The surface that the binder covers on this target, a PemK/MazF family toxin from a Bacillus type II toxin-antitoxin system, runs from an N-terminal helix across neighbouring strands to a loop. It offers aromatic and aliphatic side chains, with charged residues among them.

Target sequence: MKDEEINREIASEVRNADQGDFFFAKSRAHNGKISKRPVFIVGKNGYSNDADVIVCNCTSNTDRISSYDVPIEGMIKKTVVRTNKLHTISRNSLLFRIEVDLPTETLDQIFMLCMDAVSPK

The starting design is an 86-residue minibinder: MIVLIAQKLRERGFEPSLKILKVLASLFFYVAPSAEAARFTVKAGDKEATFRIENPDPSDEKGPRKLTATLKDKDGEEWTMTAKAD

Predicted starting complex, target first:
Amino acid sequence: MKDEEINREIASEVRNADQGDFFFAKSRAHNGKISKRPVFIVGKNGYSNDADVIVCNCTSNTDRISSYDVPIEGMIKKTVVRTNKLHTISRNSLLFRIEVDLPTETLDQIFMLCMDAVSPK
Amino acid sequence: MIVLIAQKLRERGFEPSLKILKVLASLFFYVAPSAEAARFTVKAGDKEATFRIENPDPSDEKGPRKLTATLKDKDGEEWTMTAKAD
């Protein structure tokens, strides 16, 4: 694959990123450093090519497990989706799409826990 | 990073798919803060590539990571690539 084709395909993936997709993305850590981690796009686009996306963080760090953590298969490391770590990032922070094929039950659990995490006590 | 990996693989006679390139980049990004090595193997026809990401200086946890790719044709030829992780 030529370099230009690679860049065009990635740009297309970022442009078309939508609810249900996994991406590697840039994020600013607590110490101010930029890190790269998987995110799950949980939010719907308000319009085509929305400049921002609503995501959950994913992590391979299982030192602390919460009731909002959903394990997923298909990543190169053991990974959980942290459904209560919701935030908005720029679409330009997305790096490339990750092919992950989740069972319907797992997707339902992720969305259910995201809704629960923001529901009134 | 993806284009750099693609260039290095082409220099060794591999024509990698975007899927393979994404797996390599994911290994570098997802494993990079860890001192532990990650290893995986990809086959393309009669060619095989083994990739490893490791911290070459364990005392420097934030230092650059080393990506080692071993390209195996019928003769088992090997090459190495180093990339810096943030």
């Amino acid at each position: 694959m030529k370099d230009e084709e690679i860049n065009r395909e990635i740009a297309s993936e970022v442009r078309n990123a939508d609810q249900g997709d996994f991406f590697f993305a840039k994020s600013r850590a607590h110490n101010g450093k930029i890190s790269k981690r998987p995110v799950f796009i949980v939010g719907k686009n308000g319009y085509s090519n929305d400049a921002d996306v609503i995501v959950c963080n994913c992590t391979s760090n299982t030192d602390r497990i919460s009731s909002y953590d959903v394990p997923i298969e298909g990543m190169i490391k053991k990974t959980v989706v942290r459904t209560n770590k919701l935030h908005t990032i720029s679409r330009n922070s997305l790096l490339f799409r990750i092919e992950v094929d989740l069972p319907t039950e797992t997707l339902d659990q992720i969305f259910m826990l995201c809704m629960d995490a923001v529901s009134p006590k | 990073m993806i284009v750099l990996i693609a260039q290095k693989l082409r220099e060794r006679g591999f024509e990698p798919s975007l899927k393979i390139l994404k797996v390599l980049a994911s290994l570098f990004f997802y494993v990079a803060p860890s001192a532990e090595a990650a290893r995986f193997t990809v086959k393309a026809g009669d060619k095989e590539a083994t990739f490893r990401i490791e911290n070459p200086d364990p005392s420097d946890e934030k230092g650059p990571r080393k990506l080692t790719a071993t390209l195996k044709d019928k003769d088992g030829e090997e090459w190495t690539m180093t990339a810096k992780a943030d």

All structures and outcomes described here are computed predictions, and none is an experimental measurement.

The binder's first helix lays Ile2 against target Ile10 and Phe96, while its Gln7 and Arg10 engage target Asp3. On the second helix, binder Lys22 forms a salt bridge with target Glu13, and binder Phe29 and Tyr30 both rest on target Phe24. Each candidate makes substitutions in the best binder so far, called the parent sequence, and is compared with it.

Candidate 1 changes glutamate 15 to valine, lysine 22 to tryptophan and aspartate 86 to valine. Predicted affinity decreases sharply. Besides pairing with target Glu13, the parent's Lys22 lies against target Phe96 and hydrogen-bonds to the backbone of target Arg97, while binder Glu15 bonds to the backbone of target Met1. Tryptophan cannot form the salt bridge, and valine has no polar side chain. Either loss may matter, but the candidate cannot be placed reliably on the target.

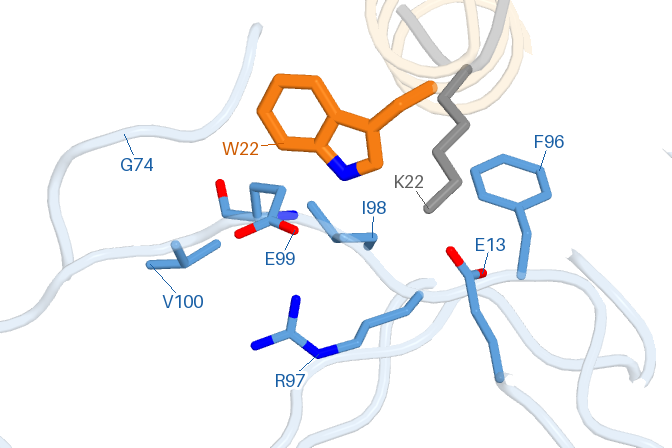
Lysine 22 (gray) to tryptophan (orange), laid onto the parent's pose, with target residues including Glu13, Phe96 and Arg97 in blue. Each close-up shows one of several predicted models, with close polar atoms joined by dashes; a bond that most other predictions lack is treated as absent in the text.

Candidate 2 combines lysine 22 to tryptophan with aspartate 86 to tryptophan, and is expected to hurt binding. Its position on the target is also uncertain. Binder Asp86, on the fourth strand, only grazes target Ile34, so the loss of the well-connected lysine is the likelier cause.

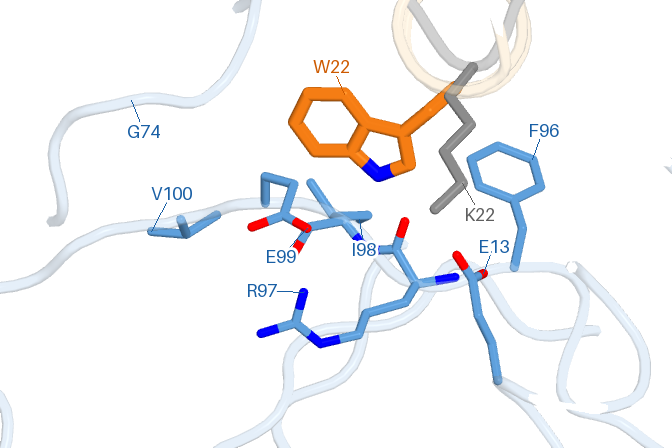
Lysine 22 to tryptophan, overlaid on the parent's pose near target Glu13, Phe96, Arg97 and Glu99.

In candidate 3, the substitutions are valine 23 to threonine and phenylalanine 29 to tyrosine. Predicted affinity increases, and this becomes the parent sequence. Binder Tyr29 keeps the ring's contacts with target Phe24, Lys36 and Phe96 and also reaches target Leu95. Tyrosine is phenylalanine extended by a hydroxyl, so it plausibly fills this site more fully. Binder position 23 makes no consistent contact before or after, though an indirect contribution remains possible.

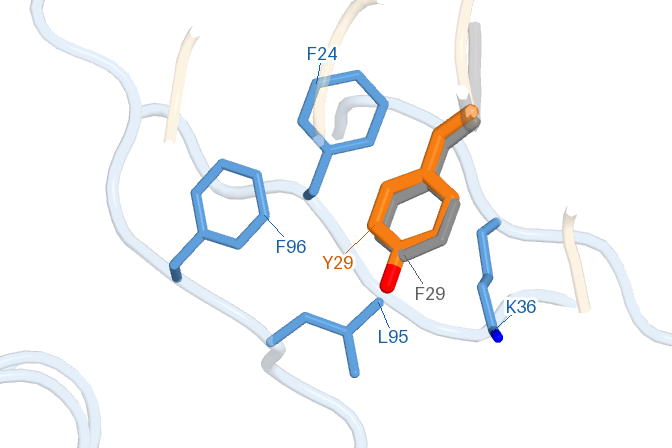
Phenylalanine 29 to tyrosine among target Phe24, Lys36, Leu95 and Phe96.

Changing tyrosine 30 to phenylalanine and aspartate 86 to alanine gives candidate 4, whose predicted affinity decreases. The ring at binder position 30 still meets target Phe24, Pro38, Ile76 and Lys77, but loses its contact with target Ser60 and its hydrogen bond to target Thr79. Binder position 86 merely brushes target Lys36 in both forms, which points to the missing hydroxyl as the probable cost.

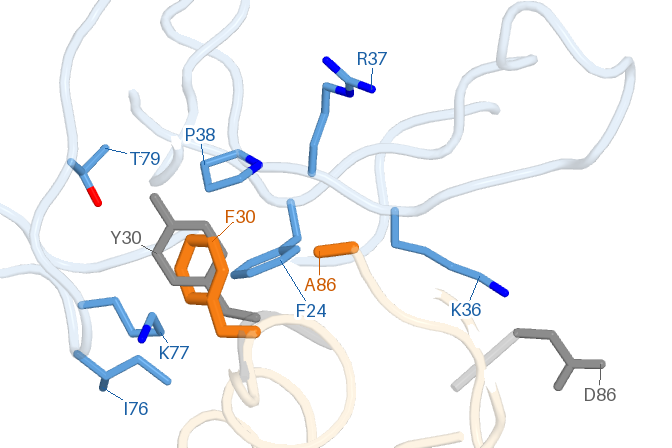
Tyrosine 30 to phenylalanine and aspartate 86 to alanine, with target Phe24, Lys36, Pro38, Ile76, Lys77 and Thr79.

Candidate 5 takes glutamate 15 to arginine and tyrosine 29 to glycine. The pair is expected to hurt. With no side chain, binder Gly29 hardly reaches target Phe24 and Lys36 and gives up target Leu95 and Phe96. Glycine also tends to destabilize helices. Binder Arg15 loses the bond to target Met1, and a new contact between binder Thr23 and target Ile76 apparently fails to compensate.

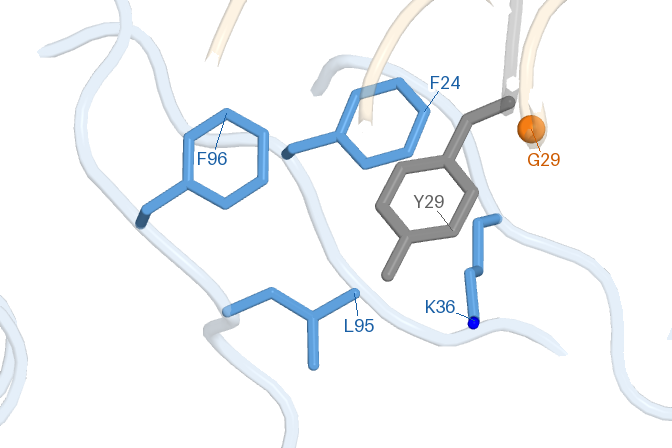
Tyrosine 29 to glycine beside target Phe24, Lys36, Leu95 and Phe96.

For candidate 6, which changes alanine 6 to glutamate, leucine 27 to asparagine and tyrosine 29 to phenylalanine, predicted affinity decreases. No dependable arrangement of the complex emerges, so the parent must guide interpretation. There, binder Leu27 rests on target Ile76 and binder Ala6 lightly touches target Ile6. Polar replacements may suit these hydrophobic neighbours poorly, and phenylalanine at position 29 previously fell short of target Leu95.

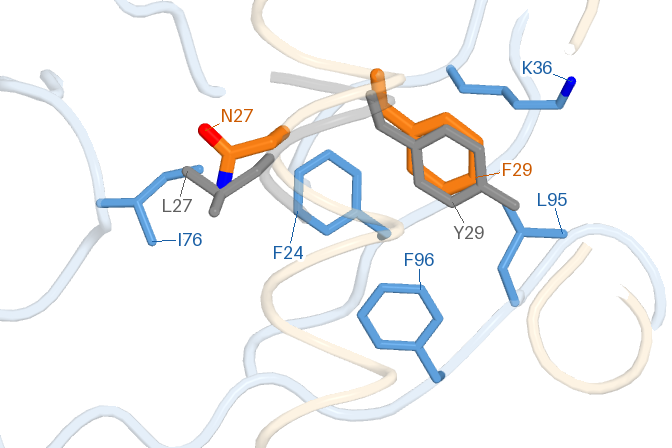
Tyrosine 29 to phenylalanine and leucine 27 to asparagine, with target Phe24, Lys36, Ile76, Leu95 and Phe96.

Candidate 7 carries leucine 18 to methionine, lysine 22 to tyrosine and tyrosine 30 to glutamine. Together they are expected to hurt. All lie on the second helix, where the parent's Leu18 touches target Glu9. Losing both the charge at 22 and the ring at 30 could loosen this helix's hold, although the new contacts cannot be trusted.

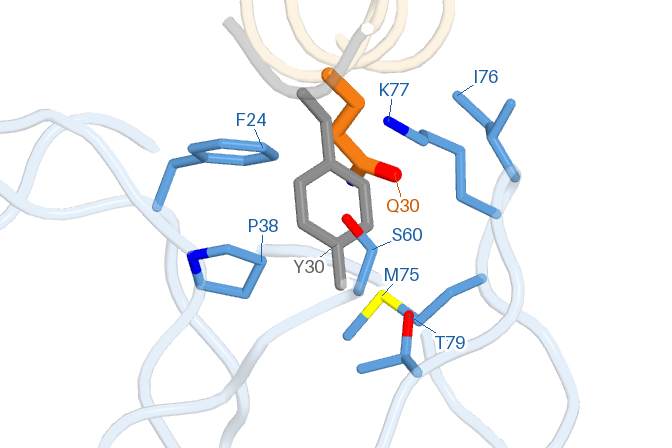
Tyrosine 30 to glutamine near target Phe24, Pro38, Ile76, Lys77 and Thr79.

Candidate 8 changes glutamine 7 to histidine and aspartate 86 to tyrosine. Predicted affinity is essentially unchanged, and the parent sequence stays. Histidine, like glutamine, can donate a hydrogen bond, and binder His7 preserves the one to target Asp3. Binder Tyr86 only skims target Lys36, so its extra bulk seems to find little use.

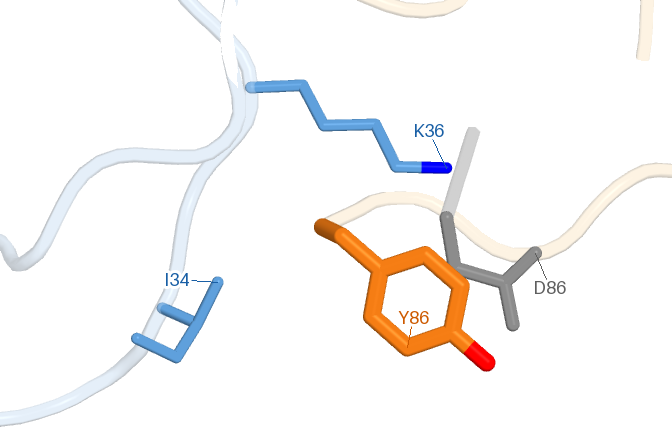
Aspartate 86 to tyrosine, with target Ile34 and Lys36.

With lysine 22 to isoleucine and tyrosine 30 to isoleucine, candidate 9 shows a large decrease in predicted affinity. Its placement is unresolved. An isoleucine side chain can supply neither the salt bridge to target Glu13 nor the hydrogen bond to target Thr79, and its branched shape differs from both a long chain and a flat ring. Hydrophobicity alone appears insufficient for this pair of sites.

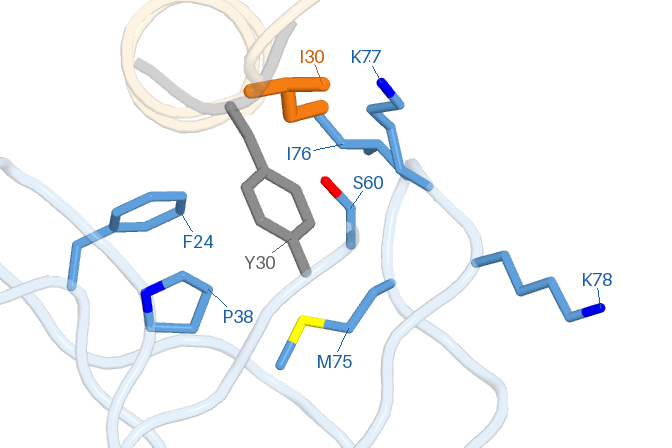
Tyrosine 30 to isoleucine, superimposed on the parent's pose by target Phe24, Pro38, Ile76 and Lys77.

Candidate 10 converts arginine 10 to isoleucine and alanine 25 to phenylalanine, which is expected to hurt. The parent's Arg10 makes a salt bridge with target Asp3 and a hydrogen bond to the backbone of target Met1, both beyond isoleucine's side chain. Binder Ala25 already sits against target Phe96, so a large ring might crowd it. Without a reliable pose, both explanations are tentative.

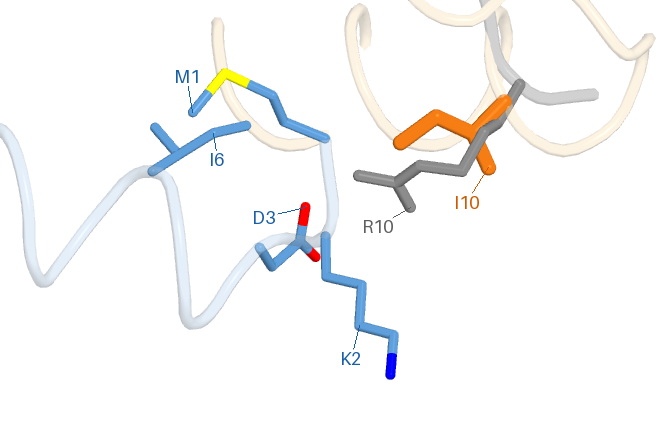
Arginine 10 to isoleucine beside target Met1, Lys2, Asp3 and Ile6.

Valine 3 to glutamate, leucine 18 to arginine and lysine 22 to alanine make up candidate 11. Predicted affinity decreases steeply, and the binder finds no well-defined position. The parent's Val3 touches target Asp3 and Ile6, where glutamate could face a like charge and a hydrophobic neighbour. Binder Arg18 might in principle pair with target Glu9, but alanine at 22 forfeits the salt bridge to target Glu13.

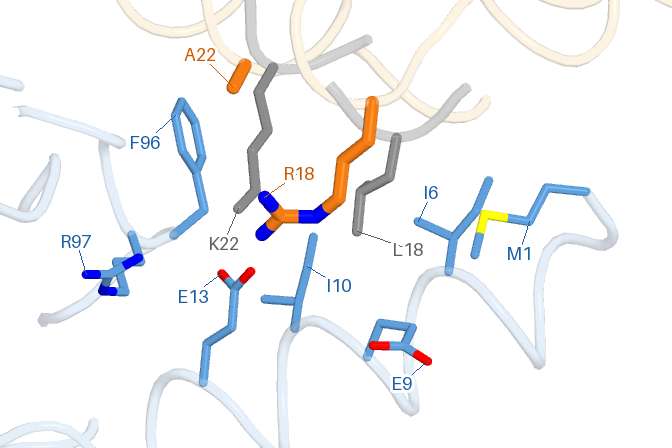
Leucine 18 to arginine and lysine 22 to alanine, laid onto the parent's pose with target Glu9, Glu13, Phe96 and Arg97.

Candidate 12 changes isoleucine 2 to leucine and threonine 50 to glutamate. These substitutions are expected to help, and both enter the parent sequence. In candidate 3, binder Ile2 contacts only target Phe96, whereas Leu2 also meets target Ile6 and Ile10. Leucine is the same size but branches farther from the backbone, which may fit this hydrophobic patch better and generally favors a helix. Binder position 50 has no lasting target contact, and its share is unknown.

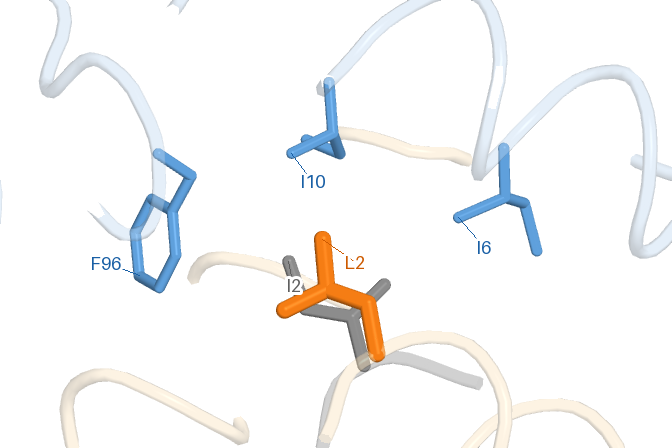
Isoleucine 2 to leucine, with target Ile6, Ile10 and Phe96.

In candidate 13, lysine 22 to arginine accompanies aspartate 86 to threonine, and predicted affinity decreases. Binder Arg22 forms salt bridges with target Glu13 and Glu99, but loses the hydrogen bond to the backbone of target Arg97 and approaches that residue's positive charge. Binder Tyr29 also loses target Leu95, and binder Tyr30 loses target Ile76. Since position 86 makes no steady contact, the result suggests that shape matters at 22 as well as charge.

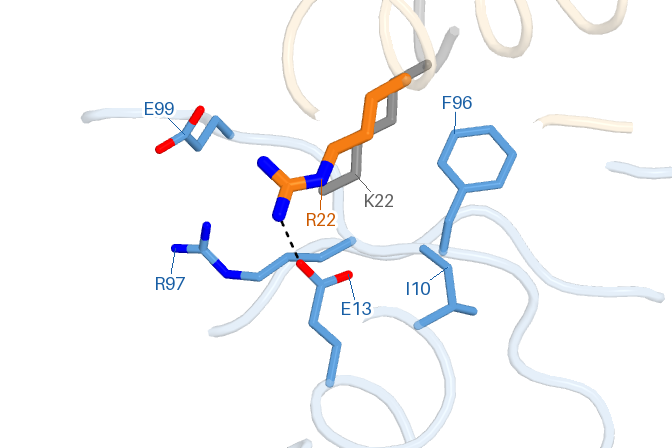
Lysine 22 to arginine among target Ile10, Glu13, Phe96, Arg97 and Glu99.

Candidate 14, with arginine 10 to leucine and proline 16 to methionine, is expected to hurt greatly. How it sits on the target is unclear. Leucine removes the charge that pairs with target Asp3. Binder Pro16 scarcely touches target Met1, but its rigidity may shape the loop between the helices. Contacts alone do not explain why the drop exceeds that of candidate 10.

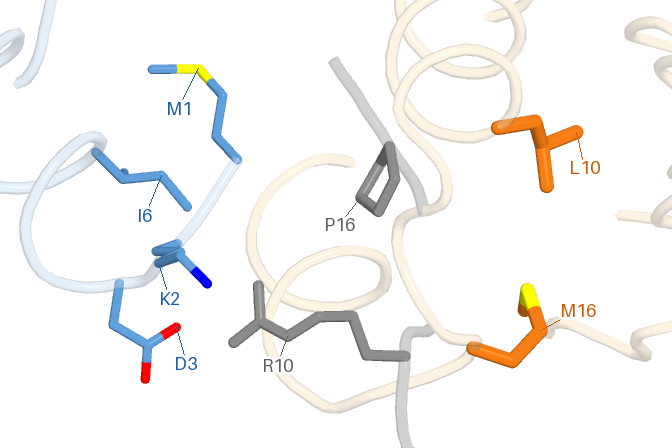
Arginine 10 to leucine and proline 16 to methionine, overlaid on the parent's pose near target Met1, Lys2, Asp3 and Ile6.

Candidate 15 brings together lysine 22 to arginine, alanine 25 to aspartate and tyrosine 30 to glutamine. There is a large decrease in predicted affinity. The modelled complex is unreliable, but in the parent's geometry binder Asp25 would press a charge against target Phe96, and binder Gln30 would take a ring away from target Phe24. Both could add to any cost of the arginine.

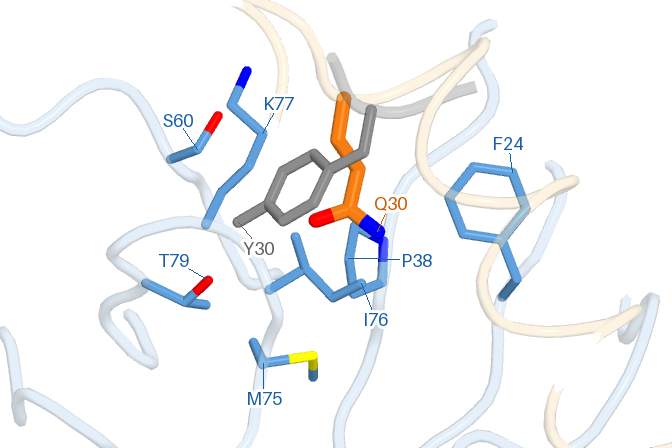
Tyrosine 30 to glutamine, with target Phe24, Pro38, Ser60, Ile76 and Thr79.

Arginine 10 to glutamate and glutamate 15 to lysine reverse two charges in candidate 16. Predicted affinity decreases. Binder Glu10 still hydrogen-bonds to the backbone of target Met1 but cannot form a salt bridge with target Asp3, and binder Lys15 loses its hold on Met1. Every replacement tried for binder Arg10 thus fits a preference for positive charge, although none is tested alone.

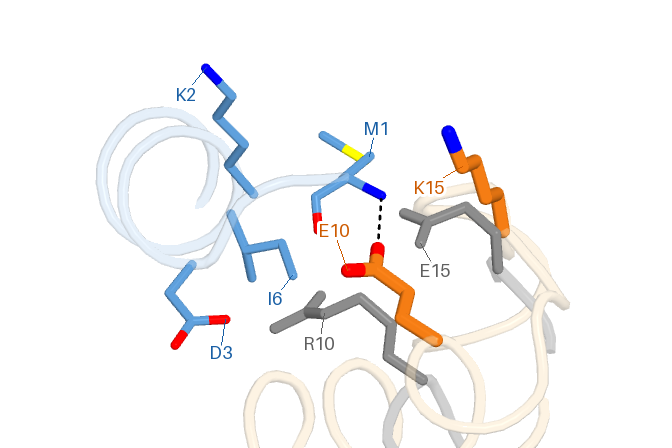
Arginine 10 to glutamate and glutamate 15 to lysine beside target Met1, Lys2, Asp3 and Ile6.

Candidate 17 changes proline 16 to valine and tyrosine 30 to phenylalanine, and is expected to hurt. Binder Phe30 retains the ring's packing and gains a backbone hydrogen bond to target Lys77, but the bonds to target Thr79 and the backbone of target Ser60 disappear. Binder Val31 also loses contact with target Lys77, while binder position 16 remains peripheral. As in candidate 4, the missing hydroxyl is a reasonable suspect.

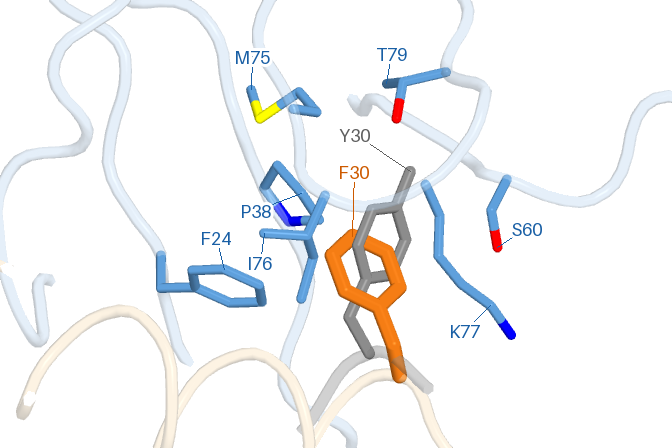
Tyrosine 30 to phenylalanine among target Phe24, Pro38, Ser60, Ile76, Lys77 and Thr79.

Candidate 18 takes isoleucine 53 to valine, aspartate 57 to glutamate and lysine 66 to glutamate. Predicted affinity increases sharply, and all three substitutions are kept. Binder Glu57, in a loop, forms a salt bridge with target Lys36, where aspartate had no stable contact. Nearby, binder Asp60 gains a hydrogen bond to target Asn31 and a salt bridge with target Lys33, and binder Glu61 pairs with target Arg37. Meanwhile, binder Glu15 releases target Met1, and binder Tyr30 loses target Pro38 and its bond to target Ser60.

Glutamate's extra methylene may let the acidic loop settle against this basic stretch. Binder positions 53 and 66 make no steady contact but could influence loop shape or overall charge, so the credit belongs to the set.

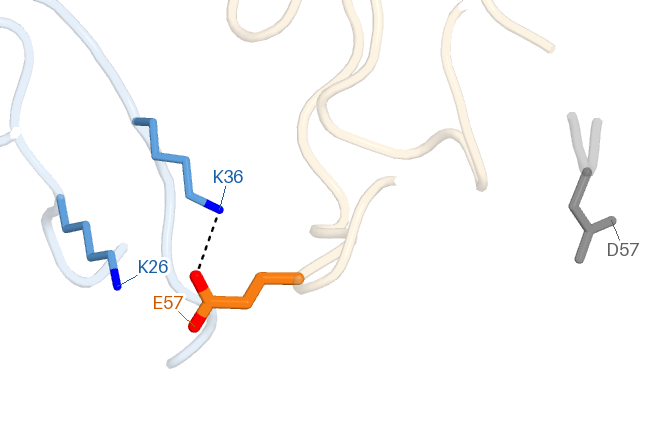
Aspartate 57 to glutamate near target Lys26 and Lys36, with the earlier binder laid onto the candidate's pose.

The best design overall is candidate 18, which also inherits the substitutions of candidates 3 and 12. Its interface is modelled with confidence, and its predicted affinity is far above that of the start.

Final sequence: MLVLIAQKLRERGFEPSLKILKTLASLFYYVAPSAEAARFTVKAGDKEAEFRVENPEPSDEKGPRELTATLKDKDGEEWTMTAKAD

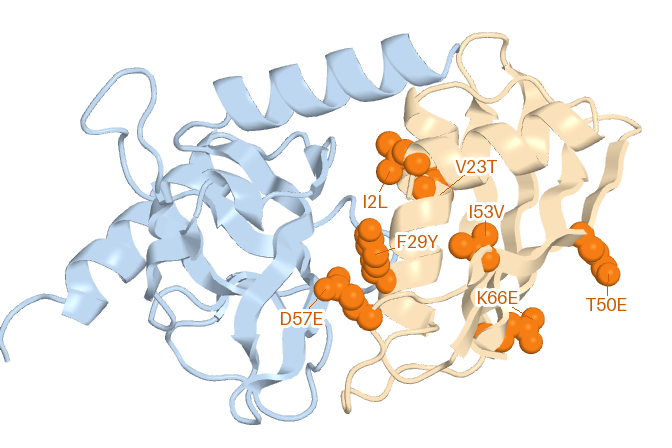
The whole final complex, with the target pale blue, the binder pale orange and side chains that differ from the start as orange spheres.

For this target, the predictions favor a hydrophobic centre flanked by complementary charges. At the centre, they favor binder leucine at 2 against target Ile6, Ile10 and Phe96, a small residue at 25, leucine at 27 against target Ile76, and tyrosines at 29 and 30 around target Phe24. Why tyrosine is preferred at 30 remains uncertain, because its earlier hydrogen bonds do not appear in the final interface.

Around that centre, they favor a hydrogen-bond donor at binder position 7 and arginine at 10 for target Asp3, lysine at 22 for target Glu13 and Glu99, and acidic residues at 57, 60 and 61 for target Lys36, Lys33 and Arg37. They disfavor replacing binder Arg10 or Lys22, removing the rings at 29 and 30, and setting polar or charged groups against the target's hydrophobic residues. Because every candidate combines substitutions, each single-position preference is an inference.